User: One phenylalanine catches my eye on this target, a bacterial HEPN domain-containing protein: it sits on a helical face otherwise crowded with charged side chains. The binder is a nanobody. I'd like to go through a set of edits to it and learn what each one does.
Target sequence: MTSEQEALIAKAERSLAAAKTLHAEKHPDFAISRLYYAMFYLAEALLLGDGLTFSRHSAVIAAFGKHFAKTARLPAEYHLFLREAQDMRNLGDYDTGATLTEADSAEQLRRADDFLQVAQRFLDDMSKR
Starting nanobody: QVQLQESGGGLVQAGGSLRLSCAASGNISSRAFMGWYRQAPGKEREFVAGILRGLTEYADSVKGRFTISRDNAKNTVYLQMNSLKPEDTAVYYCAAKQPDEPDTYWGQGTQVTVSS

A model of the two together, with the target as the first chain:
């Protein structure tokens, strides 16, 4: 891994740790926002391994789908998980009628943790090649 | 514990249609990922379509021809397969991934054969 990829993985890990605290303190909307960023930084780290960077969140998410999910380099569900995380963050940030629950943040926490492990394994395997 | 049962496979002529169903039993979350994978002889299992809370994803090879949908009241996911081609011939597997579990549940598979 490059130093830039390591920095992105470290940001993902810190975001996950912050989300665990926010979830434990019963702030599911704040936790979900941090979990989205955790997954987003993982997608950026993966794309950077292909030499790809983007300035917009939508471009990162689309490129992750194109280069990793549709090619089966990672299981395709991780693109759906990232898209769901974005929708839930947007719901928590902007929708006055929606309620994000502790069950929602618990589910997203497990998905982000799983994605971190999968991304780290992929990047470790790339370093050995 | 979740159990998945596929149905709707069979033999169909090229250009035809089939609808696959996957009934989930047990304690499946409405927030579970559900999807379809396929495996042709001598090939690796490949993703076909997935659904998560209404978000859908399709492999490029099936986009525009296949439609995934989910009936939460029946805990059933469907794959509507239109404009079938011989290269769609495979065993189709239903998959589910619970939000609180690391492992994926798999069905037994249903054969789809598209003849020219």
């Amino acid at each position: 891994m490059t130093s830039e990829q390591e920095a992105l993985i470290a940001k993902a890990e810190r975001s996950l740790a912050a989300a665990k605290t926010l979830h434990a303190e019963k702030h599911p909307d704040f936790a979900i926002s941090r979990l989205y960023y955790a997954m987003f930084y993982l997608a950026e780290a993966l794309l950077l391994g292909d030499g790809l960077t983007f300035s917009r969140h939508s471009a990162v998410i689309a490129a992750f789908g194109k280069h990793f999910a549709k090619t089966a380099r990672l299981p395709a569900e991780y693109h759906l998980f990232l898209r769901e995380a974005q929708d839930m963050r947007n719901l928590g940030d902007y929708d006055t009628g929606a309620t994000l629950t502790e069950a929602d943040s618990a589910e997203q926490l497990r998905r982000a943790d799983d994605f971190l492990q999968v991304a780290q394994r992929f990047l470790d395997d790339m370093s050995k090649r | 514990q979740v159990q998945l049962q596929e149905s709707g496979g069979g033999l169909v002529q090229a250009g035809g249609s089939l609808r696959l169903s996957c009934a989930a039993s047990g304690n499946i979350s409405s927030r579970a990922f559900m999807g379809w994978y396929r495996q042709a002889p001598g090939k690796e299992r490949e993703f076909v379509a997935g659904i998560l809370r209404g978000l859908t994803e399709y492999a490029d090879s099936v986009k525009g021809r296949f439609t995934i949908s989910r009936d939460n009241a029946k805990n059933t996911v469907y794959l509507q397969m239109n404009s079938l081609k011989p290269e769609d011939t495979a065993v189709y597997y239903c998959a589910a991934k619970q939000p609180d579990e690391p492992d994926t549940y798999w069905g037994q598979g249903t054969q789809v054969t598209v003849s020219s």

Reply: That phenylalanine is the target's F81. Beside it lie L80 and the acids E77 and E84. A second helix carries A103, D104, A106, E107 and R110, and K70 sits in a loop at the edge. The nanobody covers F81 with F33 and L52, while its R31 and R53 pair with target acids. Numbers run sequentially along each chain, not in an antibody scheme. Structures and binding outcomes alike are computer predictions, and none of them has been measured.

User: Start with CDR3. What happens with P99D, a rigid proline swapped for a small acid?

Reply: With P99D, predicted binding is much reduced. In the template, P99 packs against the target's E107, and its backbone hydrogen-bonds to R110. With D99 the model no longer settles on a reliable pose, so there are no new contacts to read. A likely reason is charge: the swap brings an acid up to a helix that already carries D104 and E107.

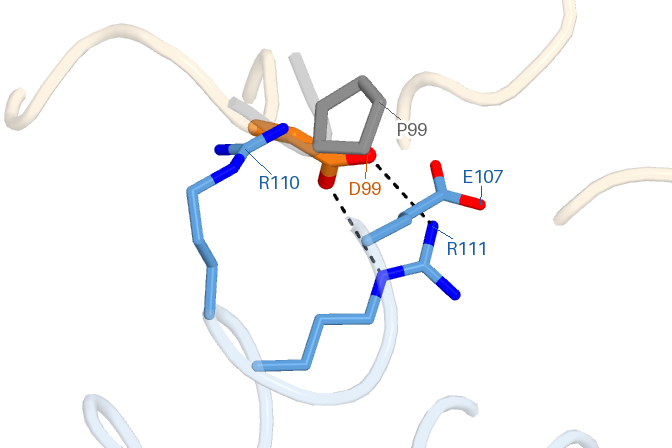
P99D in close-up, with the old side chain in gray, the new one in orange and the target's E107, R110 and R111 in blue. These views use one predicted model apiece and draw its polar contacts as dashes; the text follows the consensus of the predictions, so the two can differ.

User: Back to the starting design, then. What about G50S, at the start of CDR2?

Reply: G50S leaves predicted binding unchanged, so the template stays as it is. Both G50 and S50 only just reach the target's L80. Some contacts shift elsewhere: the binder's K97 trades F81 for a salt bridge with E77, while Y37 loses its hydrogen bond to E77 and R53 its salt bridge with D104. Serine is small too, which probably explains why so little changes at the site itself.

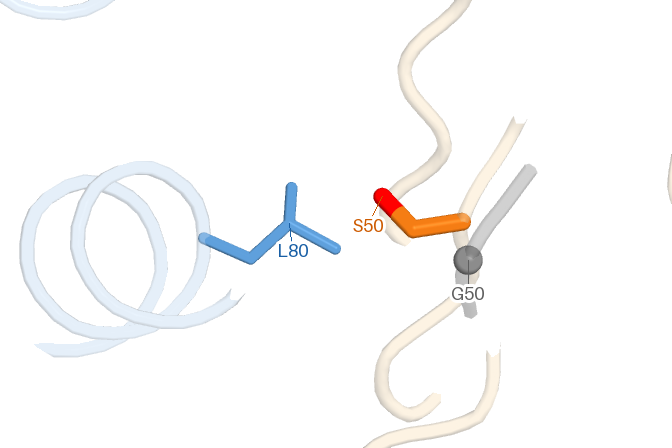
G50S in close-up beside the target's L80.

User: And R53K, also in CDR2, which keeps the positive charge but changes the side chain?

Reply: The model sees no real difference with R53K: predicted binding is unchanged, and R53 stays. That arginine forms salt bridges with the target's E84 and D104. K53 keeps the one with E84, packs against it, and pairs with E107 instead of D104. Either basic side chain can apparently find acidic partners here.

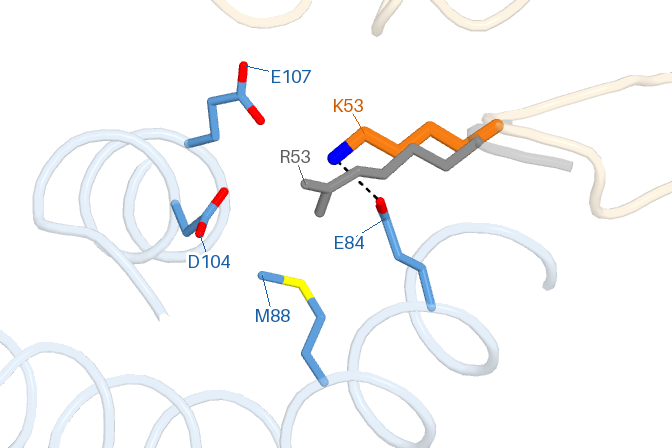
R53K in close-up, with the target's E84, M88, D104 and E107.

User: Next come two swaps together, R31P in CDR1 and T56M in CDR2. How do they do?

Reply: The pair R31P and T56M is less likely to bind, by the model, and is not carried forward. R31 makes salt bridges with the target's D104 and E107. P31 still packs on E107 and keeps the backbone hydrogen bond to R111, but it has no charge to offer the acids, which may be the cost. M56 keeps the backbone hydrogen bond that T56 makes to R83. Because the swaps came together, neither can be blamed alone.

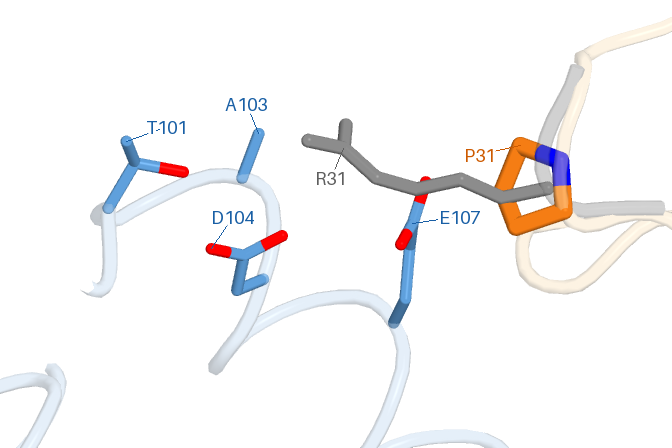
R31P in close-up, with the target's T101, A103, D104 and E107.

User: Another pair: F33Y in CDR1, which adds a hydroxyl, and D100L in CDR3, which turns an acid into a greasy side chain.

Reply: Predicted binding is improved with F33Y and D100L, and both join the template. Y33 packs on the target's E77, L80 and F81, just as F33 did. The larger change is at position 100: D100 hardly met R110, whereas L100 packs on A106 and E107 and its backbone hydrogen-bonds to E107. K97 also gains a salt bridge with E77, though R31 loses its contacts with E107 and R53 its salt bridge with D104. Replacing an acid near E107 with a greasy side chain may well help, but this trial can't divide the credit.

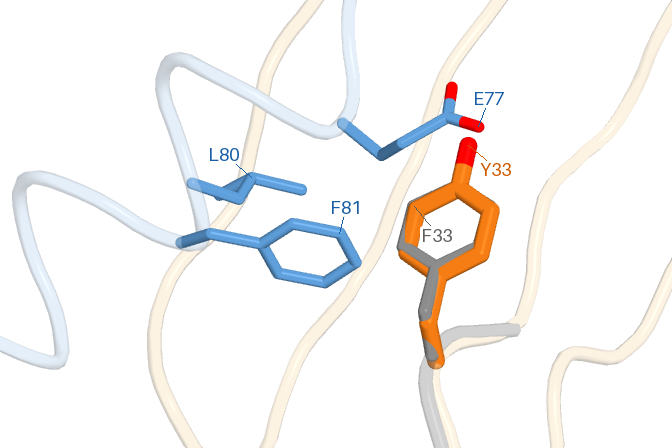
F33Y in close-up, with the target's E77, L80 and F81.

User: With Y33 and L100 in place, what does Y58W do in CDR2, one aromatic for a bigger one?

Reply: Y58W improves predicted binding again, so W58 joins the template. Y58 scarcely met the target's K70, while W58 packs on it. Next door, D60 gains a backbone-to-backbone hydrogen bond with K70, and K63 no longer sits close to that like-charged lysine. There are losses too: Y37's hydrogen bond to E77 and E57's packing on H79. The broader aromatic surface probably makes a better cover for the lysine.

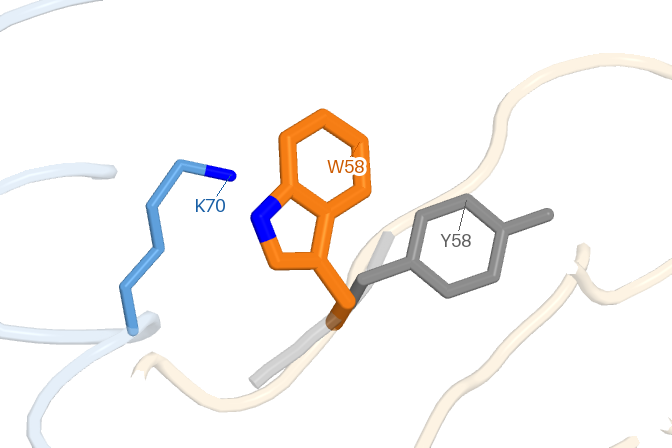
Y58W in close-up beside the target's K70.

User: Now back to position 99, this time with P99R, a long basic side chain.

Reply: By the model, the nanobody is more likely to bind with P99R, and R99 enters the template. P99 had only been packing on the target's E107. R99 still does, and its side chain adds a salt bridge with D104 and a hydrogen bond to the backbone of A103. Nearby, E101 gains a backbone hydrogen bond to R110. A positive charge facing an acidic helix is the natural explanation.

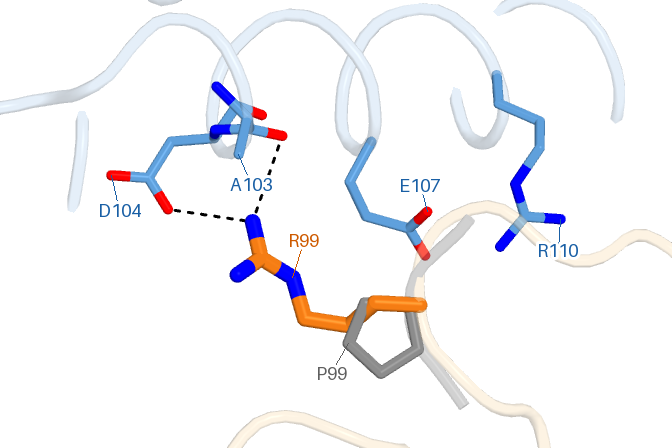
P99R in close-up, with the target's A103, D104, E107 and R110.

User: So the template now has Y33, W58, R99 and L100. What if two leucines become acids, L52E in CDR2 and L100E in CDR3?

Reply: L52E and L100E together leave predicted binding much reduced, and the template keeps its leucines. L52 packs on the target's L80, F81 and E84, and L100 on A106 and E107, with a backbone hydrogen bond to E107. With both glutamates in, no dependable pose emerges. Each swap puts an acid where a greasy side chain had been, close to a target acid, so repulsion is a fair guess. The trial doesn't show which one matters more.

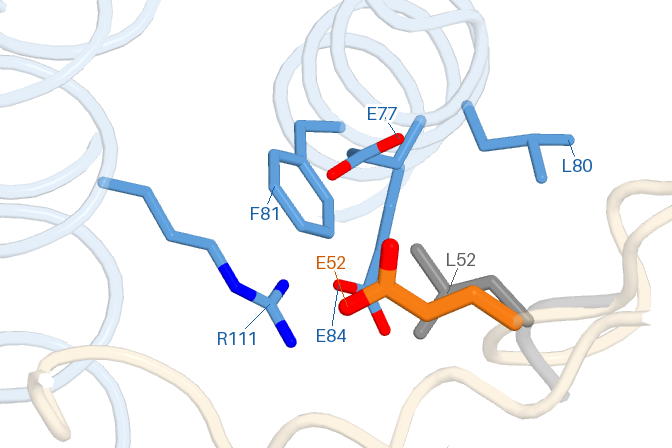
L52E in close-up, the variant laid onto the earlier design's pose, with the target's E77, L80, F81, E84 and R111.

User: Then L100F alone, which stays greasy but gets larger and aromatic?

Reply: Predicted binding is reduced by L100F, so L100 remains. The backbone hydrogen bond to the target's E107 survives, and so does the packing on E107, but F100 packs on A103 where L100 packed on A106. K97 even gains packing on E77. The bulkier ring may simply fit this spot less well; the contacts alone don't say much more.

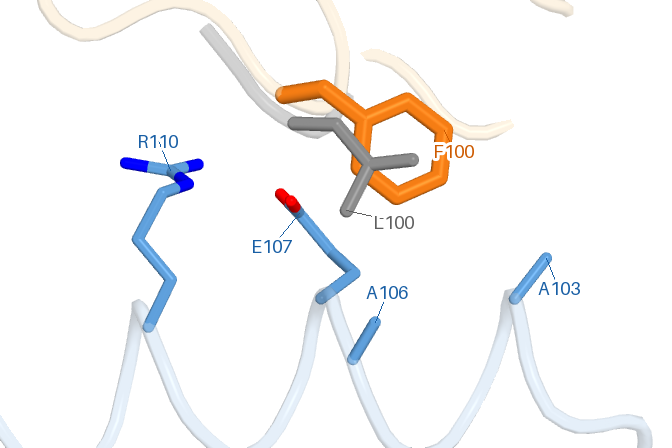
L100F in close-up, with the target's A103, A106, E107 and R110.

User: How about T56D in CDR2 with L100I in CDR3? Isoleucine is about as greasy as leucine.

Reply: T56D with L100I is far less likely to bind, by the model, and neither is kept. D56 preserves the backbone hydrogen bond to the target's R83, but I100 has no lasting contact with the target. Also gone are R99's salt bridge with D104, E101's bond to R110 and D60's bond to K70. New contacts from R31 and L52 to R111, and from E57 to R83, don't make up for that in the prediction. Isoleucine's different branching may suit the spot poorly, though T56D could share the blame.

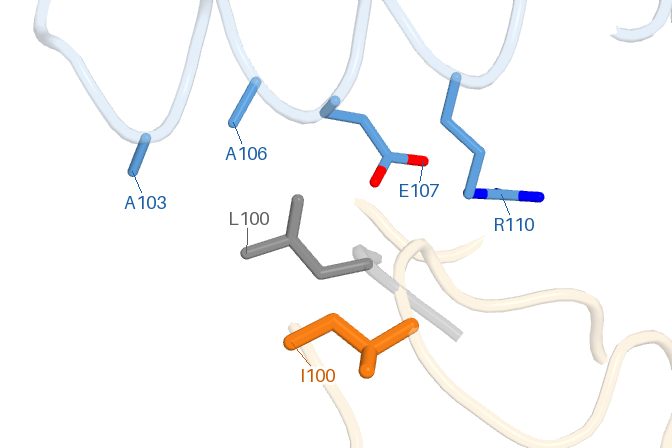
L100I in close-up, with the target's A103, A106, E107 and R110.

User: Next, I51V in CDR2 and E101I in CDR3, tried together.

Reply: I51V and E101I bring predicted binding down, and the template is unchanged. V51 sits at the margin of the target's L80 just as I51 did. I101, however, lacks the backbone hydrogen bond that E101 makes to R110, and barely meets that residue. E57 gains a salt bridge with R83. The lost hydrogen bond is the likelier cause, but the two swaps weren't separated.

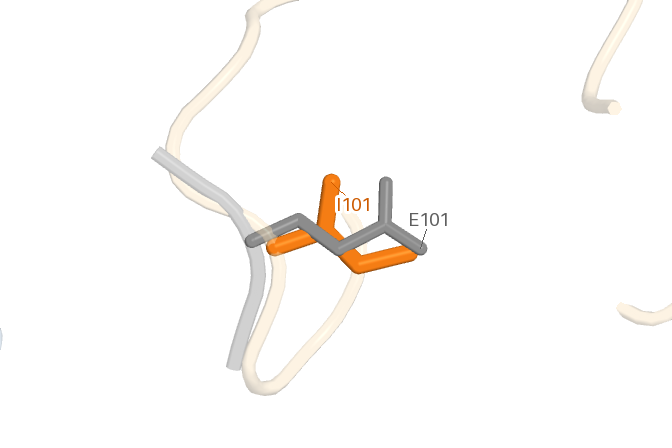
E101I in close-up, with no target residue close enough to be drawn.

User: What if position 100 goes back to an acid, L100D, with everything else kept?

Reply: L100D is predicted to bind much more weakly, so leucine stays. D100 does form a salt bridge with the target's R110, and R99 picks up contacts with A103 and E107, while E57 pairs with R83. Yet L100's packing on A106 and E107 is lost, along with its backbone hydrogen bond to E107 and E101's to R110. An acid close to E107 is probably unfavorable. As a lone swap, this shows that the model favors leucine over aspartate here, at least in this template.

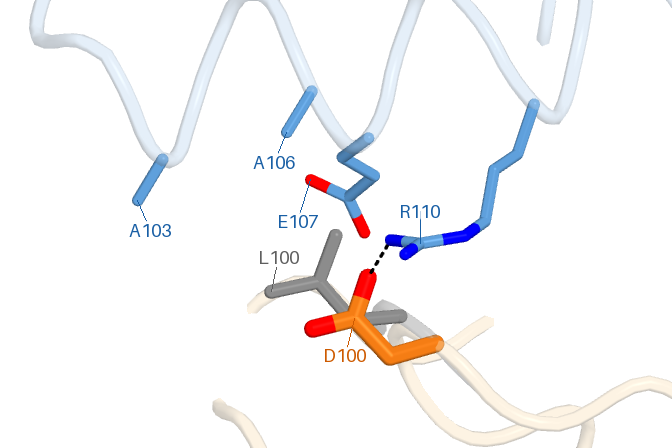
L100D in close-up, with the target's A103, A106, E107 and R110.

User: And R99E, which reverses the charge at position 99?

Reply: R99E gives reduced predicted binding, and R99 is retained. E99 still packs on the target's E107, but the salt bridge with D104 and the side-chain hydrogen bond to A103's backbone are gone. An acid facing acids is the simplest reading.

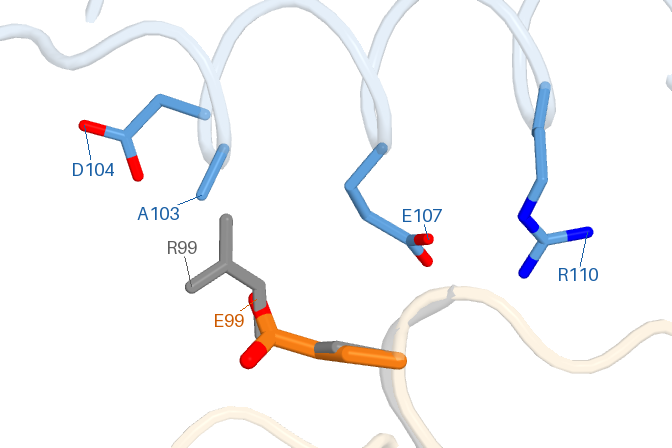
R99E in close-up, with the target's A103, D104, E107 and R110.

User: L100P next, a rigid residue in the same loop?

Reply: Predicted binding falls sharply with L100P, which is not adopted. P100 finds no stable contact, so L100's packing on the target's A106 and E107 goes, as does its hydrogen bond. R99's salt bridge with D104, E101's bond to R110 and D60's bond to K70 disappear too. R31 gains a backbone bond to R111, and E57 gains contacts with H79 and R83, without rescuing the prediction. Proline's stiffness may force the loop into a different shape.

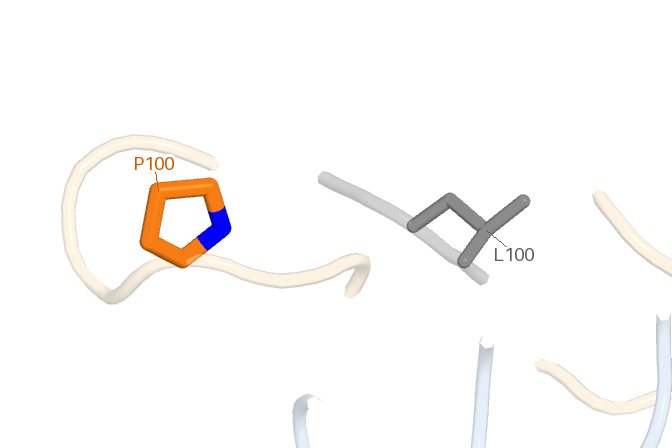
L100P in close-up, the old binder laid onto the new pose, with no target residue close enough to be drawn.

User: Now Y33F, which takes the hydroxyl off again, together with P102Q near the end of CDR3.

Reply: Y33F and P102Q leave the design far less likely to bind, by the model, so Y33 and P102 stay. F33 keeps its packing on the target's E77 and L80 but loses F81. P102 had only grazed R110, and Q102 has no steady contact. R99 loses its hydrogen bond to A103's backbone, and contacts around K70 and R83 rearrange. None of this clearly accounts for so large a drop, and the two swaps can't be told apart.

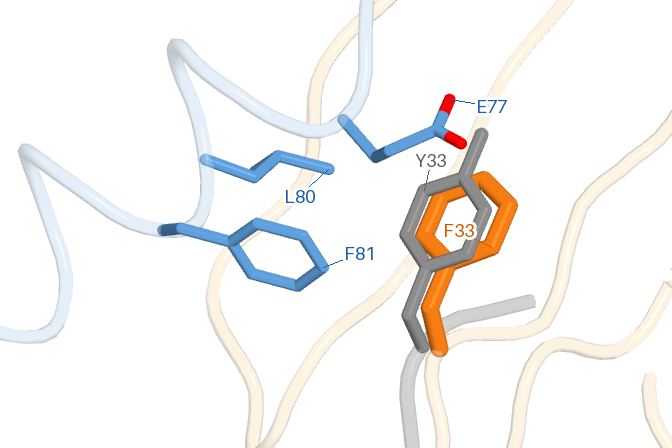
Y33F in close-up, with the target's E77, L80 and F81.

User: Then L55R in CDR2 with L100Y in CDR3?

Reply: L55R plus L100Y gives much reduced predicted binding, and both leucines are kept. L55 packs on the target's R83 and E84, and L100 on A106 and E107. With the two swaps made, the model offers no trustworthy pose. R55 would bring a positive charge near R83, which may hurt, but L100Y is an equally open suspect.

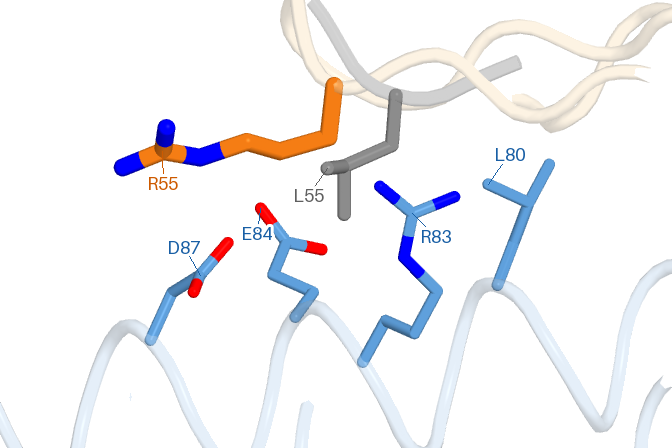
L55R in close-up, with the target's L80, R83, E84 and D87.

User: And a gentler change at 55, L55I, paired with E101P?

Reply: L55I and E101P also cause a large drop in predicted binding, and the template stands. L55's packing on the target's R83 and E84, and E101's backbone hydrogen bond to R110, belong to a pose that the model can't recover with these swaps. Proline's rigidity in CDR3 is one possible reason, but L55I isn't cleared either.

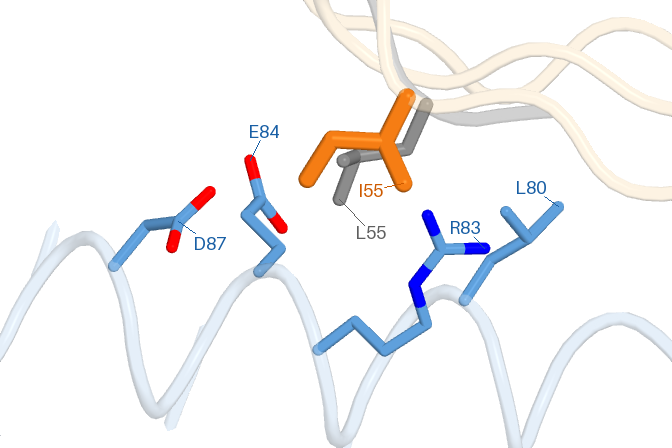
L55I in close-up, with the target's L80, R83, E84 and D87.

User: So which design comes out on top, and how does it compare with the start?

Reply: The best is the template carrying F33Y, Y58W, P99R and D100L. Its predicted binding is far better than the starting design's, and the model is confident of its pose.
Final nanobody: QVQLQESGGGLVQAGGSLRLSCAASGNISSRAYMGWYRQAPGKEREFVAGILRGLTEWADSVKGRFTISRDNAKNTVYLQMNSLKPEDTAVYYCAAKQRLEPDTYWGQGTQVTVSS

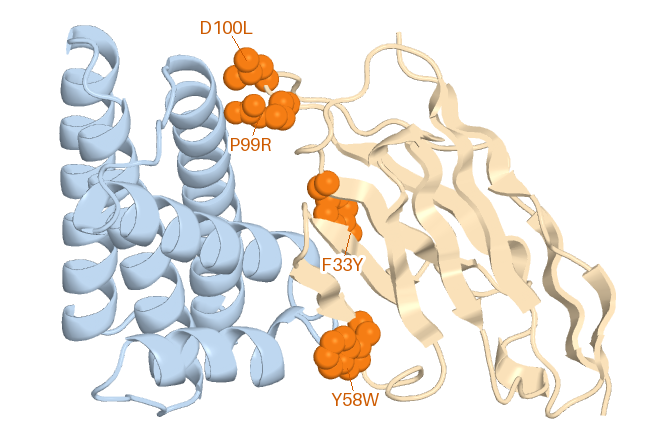
The whole final complex, with the target in pale blue, the binder in pale orange and the side chains that differ from the start as orange spheres.

User: What does this target want from a binder, then?

Reply: The predictions favor a greasy center with charges matched around it. Over the target's L80 and F81, they favor an aromatic at position 33 and leucine at 52. Tyrosine at 33 is in the best design, but its edge over phenylalanine was only ever tested alongside other swaps. Leucine at 55 also looks worth keeping, with the same caution.

Against the helix with D104 and E107, position 99 wants a basic side chain: arginine is preferred to proline, and both acids tried there do worse. R31 probably serves the same acids, and at 53 either arginine or lysine is tolerated. Position 100 is the most exacting. Leucine is favored over aspartate, phenylalanine and proline in single swaps, and the paired trials with glutamate, isoleucine and tyrosine fare badly too. E101 next to it seems best left alone, perhaps for its backbone bond to R110.

At the K70 edge, a broad aromatic such as W58 is favored, with the acids E57 and D60 close by. Acids suit this basic edge, then, but they are best avoided against D104 and E107. It also seems wise to avoid proline at position 100, and to test swaps one at a time where the pairs leave doubt.